Interviewer: We start with a helical minibinder of 91 residues against McbR, an HTH-type transcriptional regulator from Pseudomonadota.

The starting design is: MSKEQKEIKIKMIKALLKALLFIAKLRKKNKKKKNKKMKDDLEDIENRLLRVLYFIDDNDDDDDDDTFEERLYYFENVMKKFADVMKKYFK

The target is: MTMITKTKAKTIYFDLKHKILSGELKADSRLVIHQLAGMYDSSDIPVREALKELAAEDLIEMSPHKGSRVKKLSVKEMQDMLEIRKTLEPLAARLAAENATPELIAQLEAVHAKCEKMAKEKNYSDYSTANREFHQLIVEASDNTYLKKLLSELLRNERRTKTIFDLFPEVVNVSLEEHREMIRLIEQKKGKEIAELMYNHKARSYDKLHAYFSNLLKEQENAKS

Computed backbone of the complex, before any changes:
């Protein structure tokens, strides 16, 4: 890539990012490389580089069959994904317990120690990352090819407001206690029990988001009083 | 990120979450009324609110002042669009 191509790619990237964030480019809008190259008086190379960077920032979706499109986000799709996760993550936890090895336990304990450290330091951004790592280890240990693929895709696409942990620090303490119990149950190969714990853990997280929204509504009603 | 900037970031996120909650209520009501134009407008503003929410919440402790100003710009833009949509369907 030449210096002129890198400069052109940056220009295209910033212009497209602005149009996506401002809403000038709507959700599901097609991003056709040769049309964009024409619009920016460019070859295809810097357009591809710009689209690749936008995809890495999760602003567009790239698909071999559908091409590139502005990513569509919705509260409904987020809720639908949580319903699926509430069902499939308990299955992954059960299988992880059945497949438990000393190596898995050591990995879970190491990541849990990171979670505990970040929580003690009130570093909820790094807590969120370590929490995701904990659950990803359980999914990988399920050793079910299709389950791992589906859940890994959902976990990668999981969008979290990291500031939520600043707003609800009590969630962190309860989750740490539940993670410790999950490690114990996995070590003891208690698949049915960890499936129940994982279901309740995920259901409570969903209910916390719903309760947060409900509290905002109550605050609005009280201010009108 | 300064202490003041972090506080403003939290306020922006709270405002976006309140707007998303209000949109969710309106979408539920509009399912019964089956107003196609309102449906499209509500889907569009919901998507824009979510996109800006995630852009603002992208946690990089090394964010500079230019990045913070960019986040504030898109927050103000989307909240203005949210207000415009509300005015269109409510007085």

How does the binder sit?

Designer: All structures and outcomes here are predicted, not measured. The binder's first helix lies against target Thr163, Leu167 and Phe213. Its second runs across target Leu21, Leu73 and Val75, hydrogen bonding to exposed backbone, and its third reaches target His18.

Interviewer: The first round is D44E+Y74L. Binder Asp44 forms a salt bridge with target Lys26, while binder Tyr74 hydrogen bonds to target His18 and rests on target Leu21. Is this variant predicted to bind more strongly?

Designer: No, it is predicted to bind more weakly, so the starting design remains our baseline. No reliable pose emerges. Leucine cannot make tyrosine's hydrogen bond, which may matter, but either replacement could be responsible.

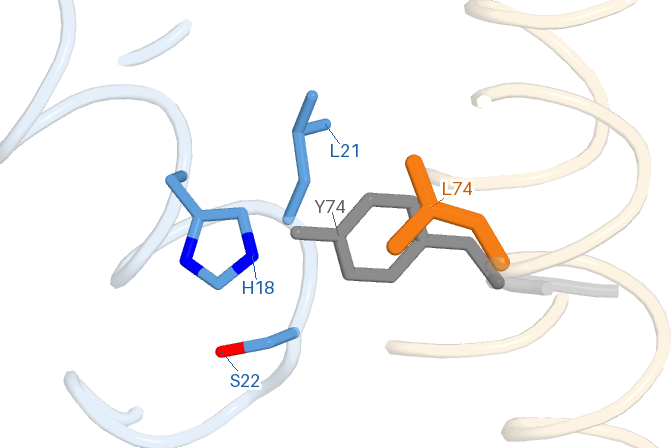
Y74L near target His18, Leu21 and Ser22, with the old side chain gray, the new one orange and target residues blue. Here and below, any dashes link polar atoms that lie close in one sampled model; the description keeps to bonds found in a majority of the models.

Interviewer: Binder Arg51 meets target Ile20, Leu21, Leu59 and the Lys71 backbone, and binder Tyr54 meets target Leu73 and Arg159. How would binding shift with R51Y+Y54F?

Designer: It is not expected to shift, and the baseline stays. Tyr51 trades target Leu21 for Val70 and Leu73 and hydrogen bonds to the Leu59 and Lys71 backbones. Phe54 adds target Met78 and Thr161. These new contacts bring no evident advantage.

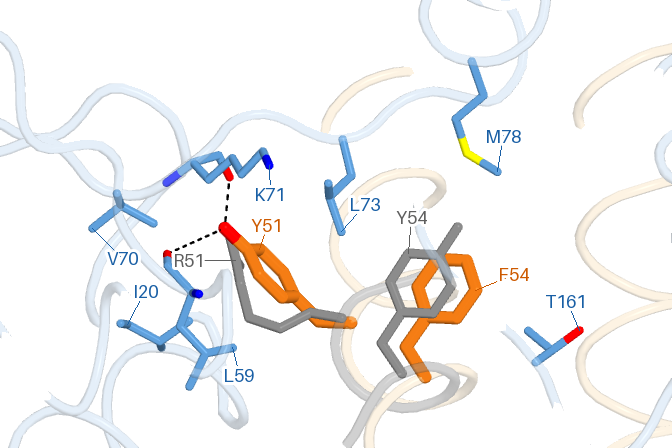
R51Y+Y54F among target Ile20, Leu59, Val70, Leu73 and Met78.

Interviewer: Binder Leu21 touches target Phe213, binder Phe22 has no lasting partner, and binder Tyr54 still meets target Leu73 and Arg159. What's L21F+F22K+Y54F likely to do to binding?

Designer: Enhance it, by prediction, so this becomes the baseline. Phe21 spreads across target His210, Phe213, Ser214 and Leu217, Phe54 adds target Met78, and Lys22 stays free. Binder Lys18 also gains a hydrogen bond to target Gln220. Broader nonpolar coverage plausibly helps, though no single replacement can take the credit.

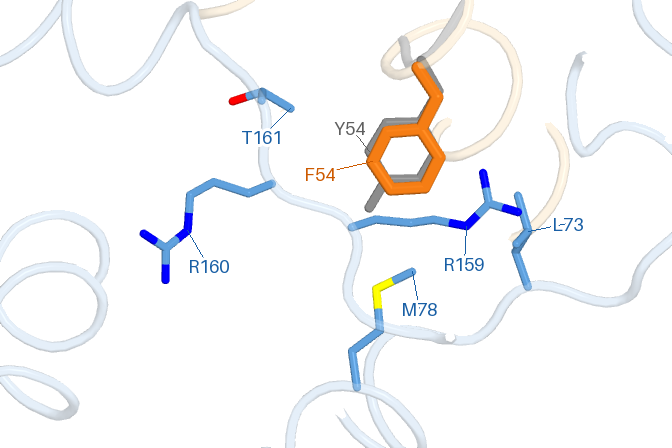
Y54F beside target Leu73, Met78 and Arg159.

Interviewer: Binder Leu17 leans on target Phe213, and binder Tyr73 grazes target His18. Is L17M+Y73F predicted to bind more strongly?

Designer: No, it appears comparable, and neither replacement is kept. Met17 holds target Phe213 and adds Thr161, while Phe73 remains marginal. Both roughly preserve the original chemistry, which may be why little changes.

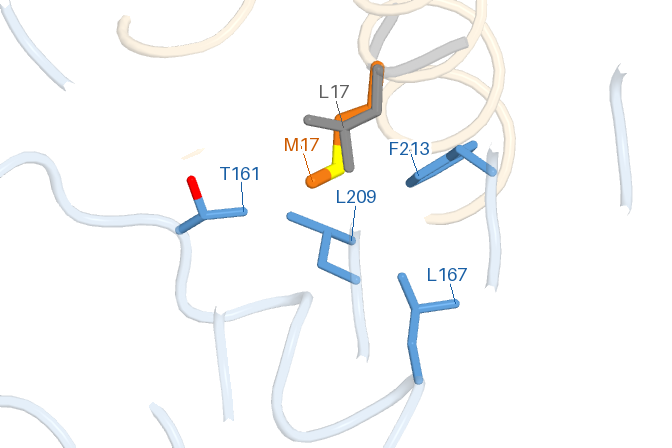
L17M near target Thr161, Leu167, Leu209 and Phe213.

Interviewer: Binder Glu43 pairs with target Lys72, and binder Tyr74 engages target His18 and Leu21. How would binding shift if the binder took on E43D+Y74S?

Designer: It is predicted to weaken, so the baseline holds. The shorter Asp43 loses the salt bridge, and Ser74 loses target His18 and only brushes Leu21. Binder Leu50 also slips off target Val75. Both new side chains are polar, but they may lack the necessary reach.

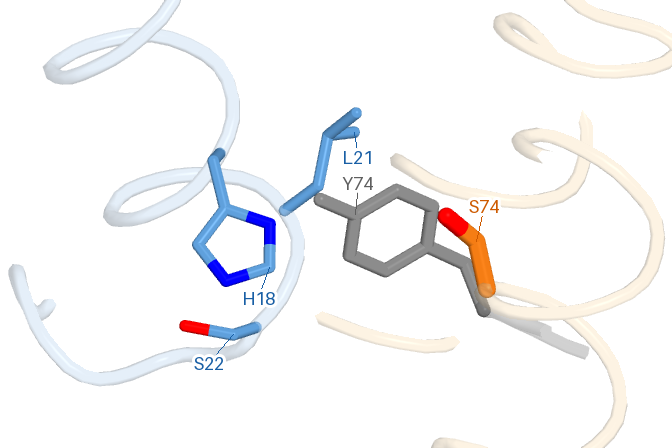
Y74S beside target His18, Leu21 and Ser22.

Interviewer: Binder Asp44 pairs with target Lys26, while binder Arg48 touches target Gly23 and bonds to the Ser22 backbone. What's D44Q+R48L likely to do?

Designer: Enhance predicted binding, and both carry forward. Gln44 lies against target Lys26 and Ala27, hydrogen bonding to the latter's backbone. Leu48 covers target Leu21, Ser22 and Gly23. Together with removing a positive charge near target Lys26, that may outweigh the lost salt bridge.

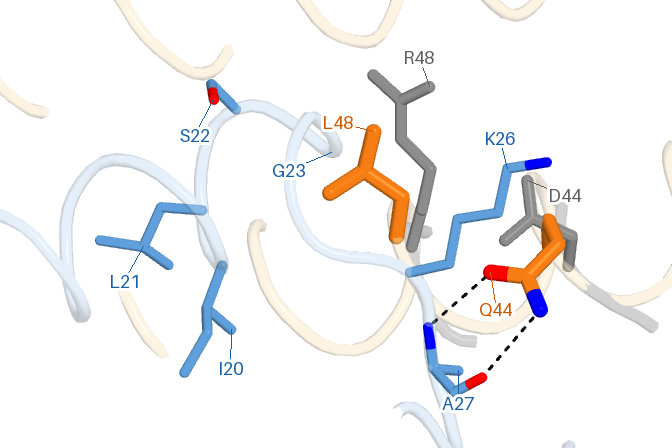
D44Q+R48L near target Leu21, Ser22, Gly23, Lys26 and Ala27.

Interviewer: Binder Phe21 now rests on target Phe213 and Leu217, and binder Phe55 on target Lys17 and Leu21. Is F21E+F55S predicted to bind more strongly?

Designer: No, modelled binding is far weaker, and the baseline stays. Glu21 keeps the same neighbours, while Ser55 scarcely reaches target Leu21. Placing a charge against nonpolar residues and removing an aromatic cover are both probably costly. A new salt bridge from binder Asp58 to target Arg159 does not compensate.

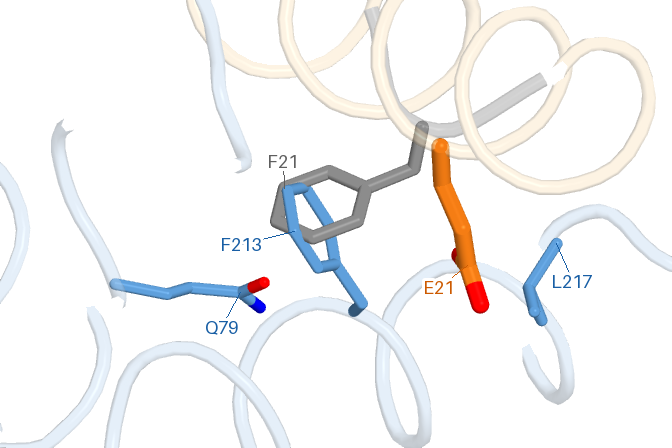
F21E near target Gln79, Phe213 and Leu217.

Interviewer: Binder Leu17 contacts target Phe213, and binder Leu48 covers target Leu21 through Gly23. How would binding shift with L17Y+L48F?

Designer: It is expected to weaken, so both leucines stay. Tyr17 adds target Leu209 and Phe48 keeps the same partners, but binder Lys18 leaves target Leu216 and binder Phe54 leaves target Arg159. The bulkier rings may nudge the helices, though the contacts give no clear explanation.

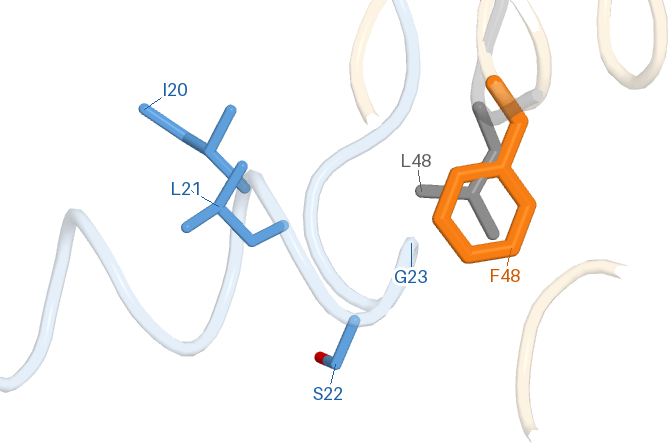
L48F beside target Ile20, Leu21, Ser22 and Gly23.

Interviewer: Binder Lys14 touches target Leu167, binder Glu43 pairs with target Lys72, and binder Phe54 sits among target Leu73, Met78 and Arg159. What's K14R+E43G+F54L likely to do?

Designer: Diminish predicted binding, so none is kept. Arg14 retains its partner, but Gly43 loses the salt bridge, and Leu54 exchanges the ring's partners for target Arg160. Either loss could matter, and glycine may also loosen the helix.

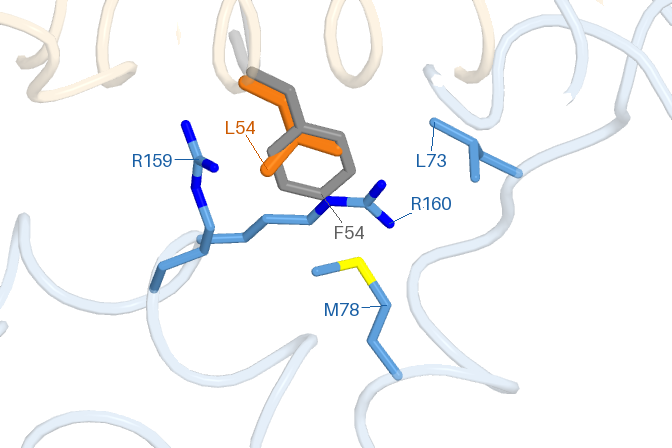
F54L near target Leu73, Met78, Arg159 and Arg160.

Interviewer: Binder Asn47 touches target Ala27 and bonds to the Leu73 backbone. Binder Arg51 lies among target Ile20, Leu21, Leu59 and Leu73, bonding to the Asp58 and Lys71 backbones. Is N47S+R51Y predicted to bind more strongly?

Designer: Yes, computed binding is stronger, making this the baseline. Ser47 keeps the bond to target Leu73. Tyr51 fits against target Ile20, Leu59, Val70, Lys71 and Leu73, keeping the Lys71 backbone bond. R51Y brings no gain alongside Y54F in the second round, so perhaps serine makes room for the ring, or the intervening replacements matter.

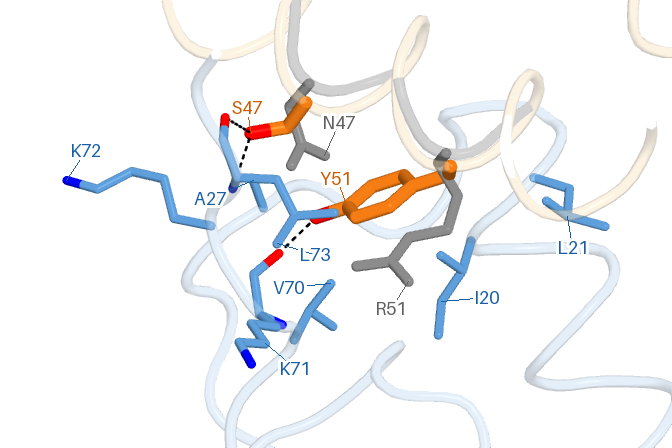
N47S+R51Y among target Ile20, Ala27, Val70, Lys71 and Leu73.

Interviewer: Binder Glu46 touches target Ser74 and bonds to the Val75 backbone, while binder Leu50 lies on target Leu73, Ser74 and Met78. How would binding shift with E46V+L50E?

Designer: It is predicted to weaken sharply, leaving the baseline unchanged. There is no dependable pose to inspect. Valine's side chain cannot hydrogen bond, and glutamate brings charge to a largely nonpolar patch, so both are plausible causes.

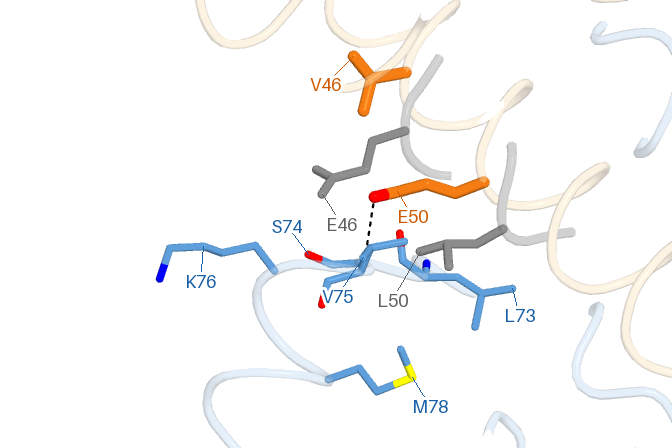
E46V+L50E near target Leu73, Ser74, Val75 and Met78.

Interviewer: Binder Lys18 touches target Phe213 and bonds to Gln220, while binder Gln44 meets target Lys26 and bonds to the Ala27 backbone. What's K18M+Q44V likely to do?

Designer: Likely nothing to predicted binding, so the baseline stands. Met18 lies along target Phe213, Leu216 and Leu217, and Val44 keeps only target Lys26. Added nonpolar contact may offset the lost hydrogen bonds.

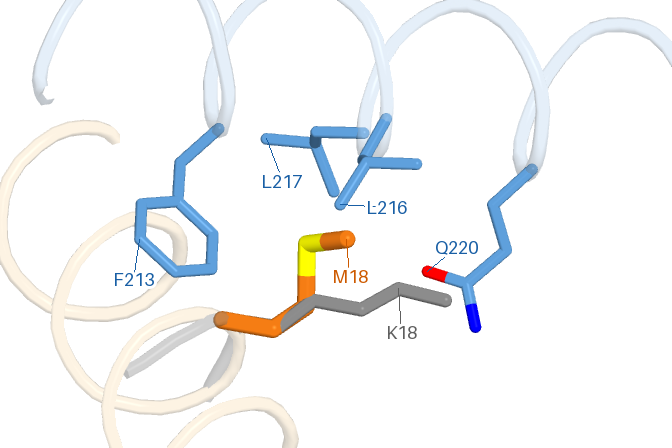
K18M beside target Phe213, Leu216, Leu217 and Gln220.

Interviewer: Binder Ala24 touches target Val75, and binder Tyr73 skims target His18. Is A24Y+Y73L predicted to bind more strongly?

Designer: No, it appears comparable and is not carried forward. Tyr24 keeps target Val75 and hydrogen bonds to Gln79, while Leu73 has no consistent contact. Both positions may be peripheral enough to tolerate these changes.

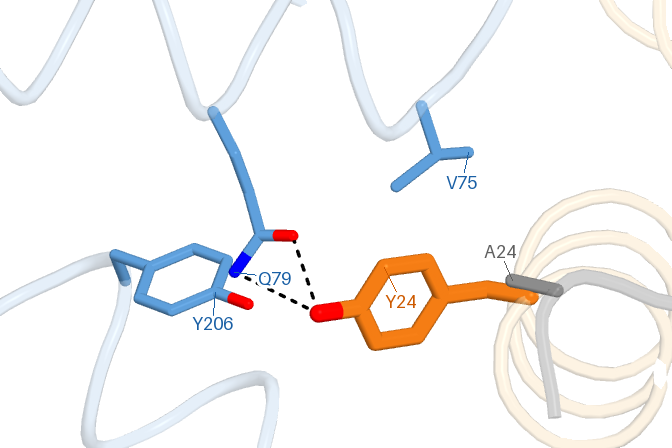
A24Y near target Val75, Gln79 and Tyr206.

Interviewer: Binder Tyr51 fills the patch around target Ile20, Val70 and Leu73. Binder Asp61, in a loop, bonds to target Ser125 near the similarly charged Asp126. How would binding shift with Y51L+D61Q?

Designer: No real shift is predicted, so the baseline remains. Leu51 keeps only target Leu73, and Gln61 disengages. Relief of charge repulsion might balance the losses, or the tyrosine may matter less than its contacts suggest.

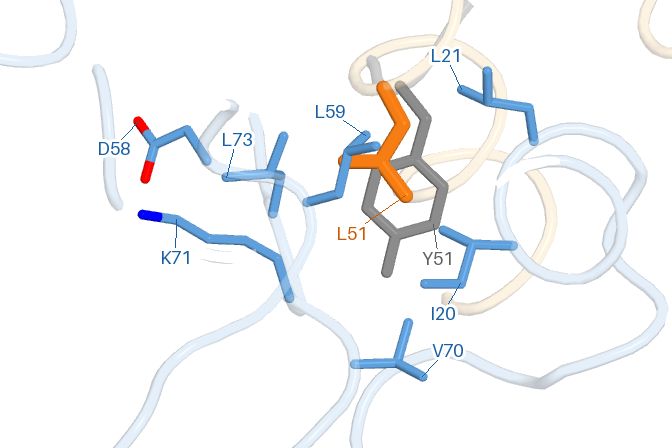
Y51L among target Ile20, Leu59, Val70, Lys71 and Leu73.

Interviewer: Binder Lys14 rests on target Leu167, and binder Lys18 meets target Phe213 and Gln220. What's K14I+K18Y likely to do?

Designer: Greatly diminish predicted binding, so both lysines stay. The variant finds no convincing placement, leaving the cause uncertain. A branched side chain and a rigid ring may fit poorly where flexible ones sit.

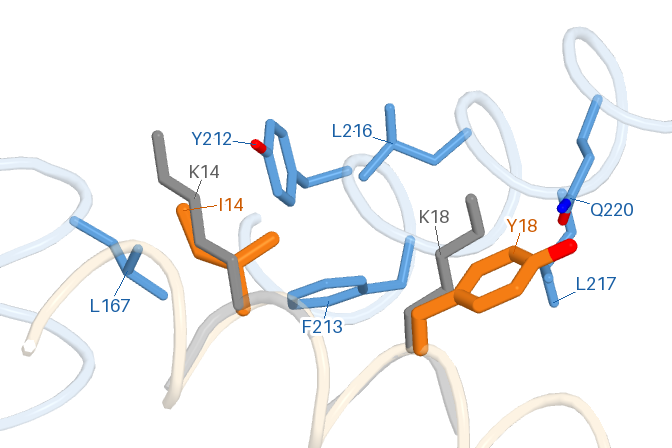
K14I+K18Y laid onto the baseline's pose, near target Leu167, Phe213, Leu216 and Gln220.

Interviewer: Which design comes out best overall?

Designer: The one carrying L21F+F22K+D44Q+N47S+R48L+R51Y+Y54F. It is predicted to bind far better than the start, with a confidently modelled interface.

Its sequence is: MSKEQKEIKIKMIKALLKALFKIAKLRKKNKKKKNKKMKDDLEQIESLLLYVLFFIDDNDDDDDDDTFEERLYYFENVMKKFADVMKKYFK

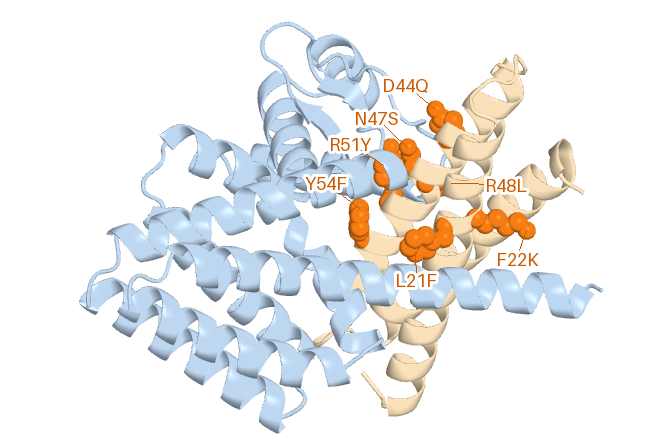
The whole final complex, with the target pale blue, the binder pale orange and side chains that differ from the start as orange spheres.

Interviewer: What does this target want from a binder?

Designer: Since the replacements come in groups, each position's role is an inference. The predictions favor nonpolar cover: binder Phe21 on target Phe213, binder Leu50 and Phe54 on target Leu73 and Met78, and binder Leu48 and Phe55 around target Leu21.

They also favor polar groups with suitable reach: binder Glu46 and Ser47 for the target backbone at Val75 and Leu73, binder Glu43 for target Lys72, and binder Tyr74 for target His18. Binder Gln44 and Tyr51 belong to favored combinations, although valine and leucine, respectively, appear tolerated there.

On the binder, the predictions argue against negative charge at 21 or 50, smaller side chains at 43, 54, 55 or 74, rings at both 17 and 48, and isoleucine at 14 combined with tyrosine at 18. They favor covering the target's nonpolar patches without crowding them, while keeping the backbone hydrogen bonds alongside.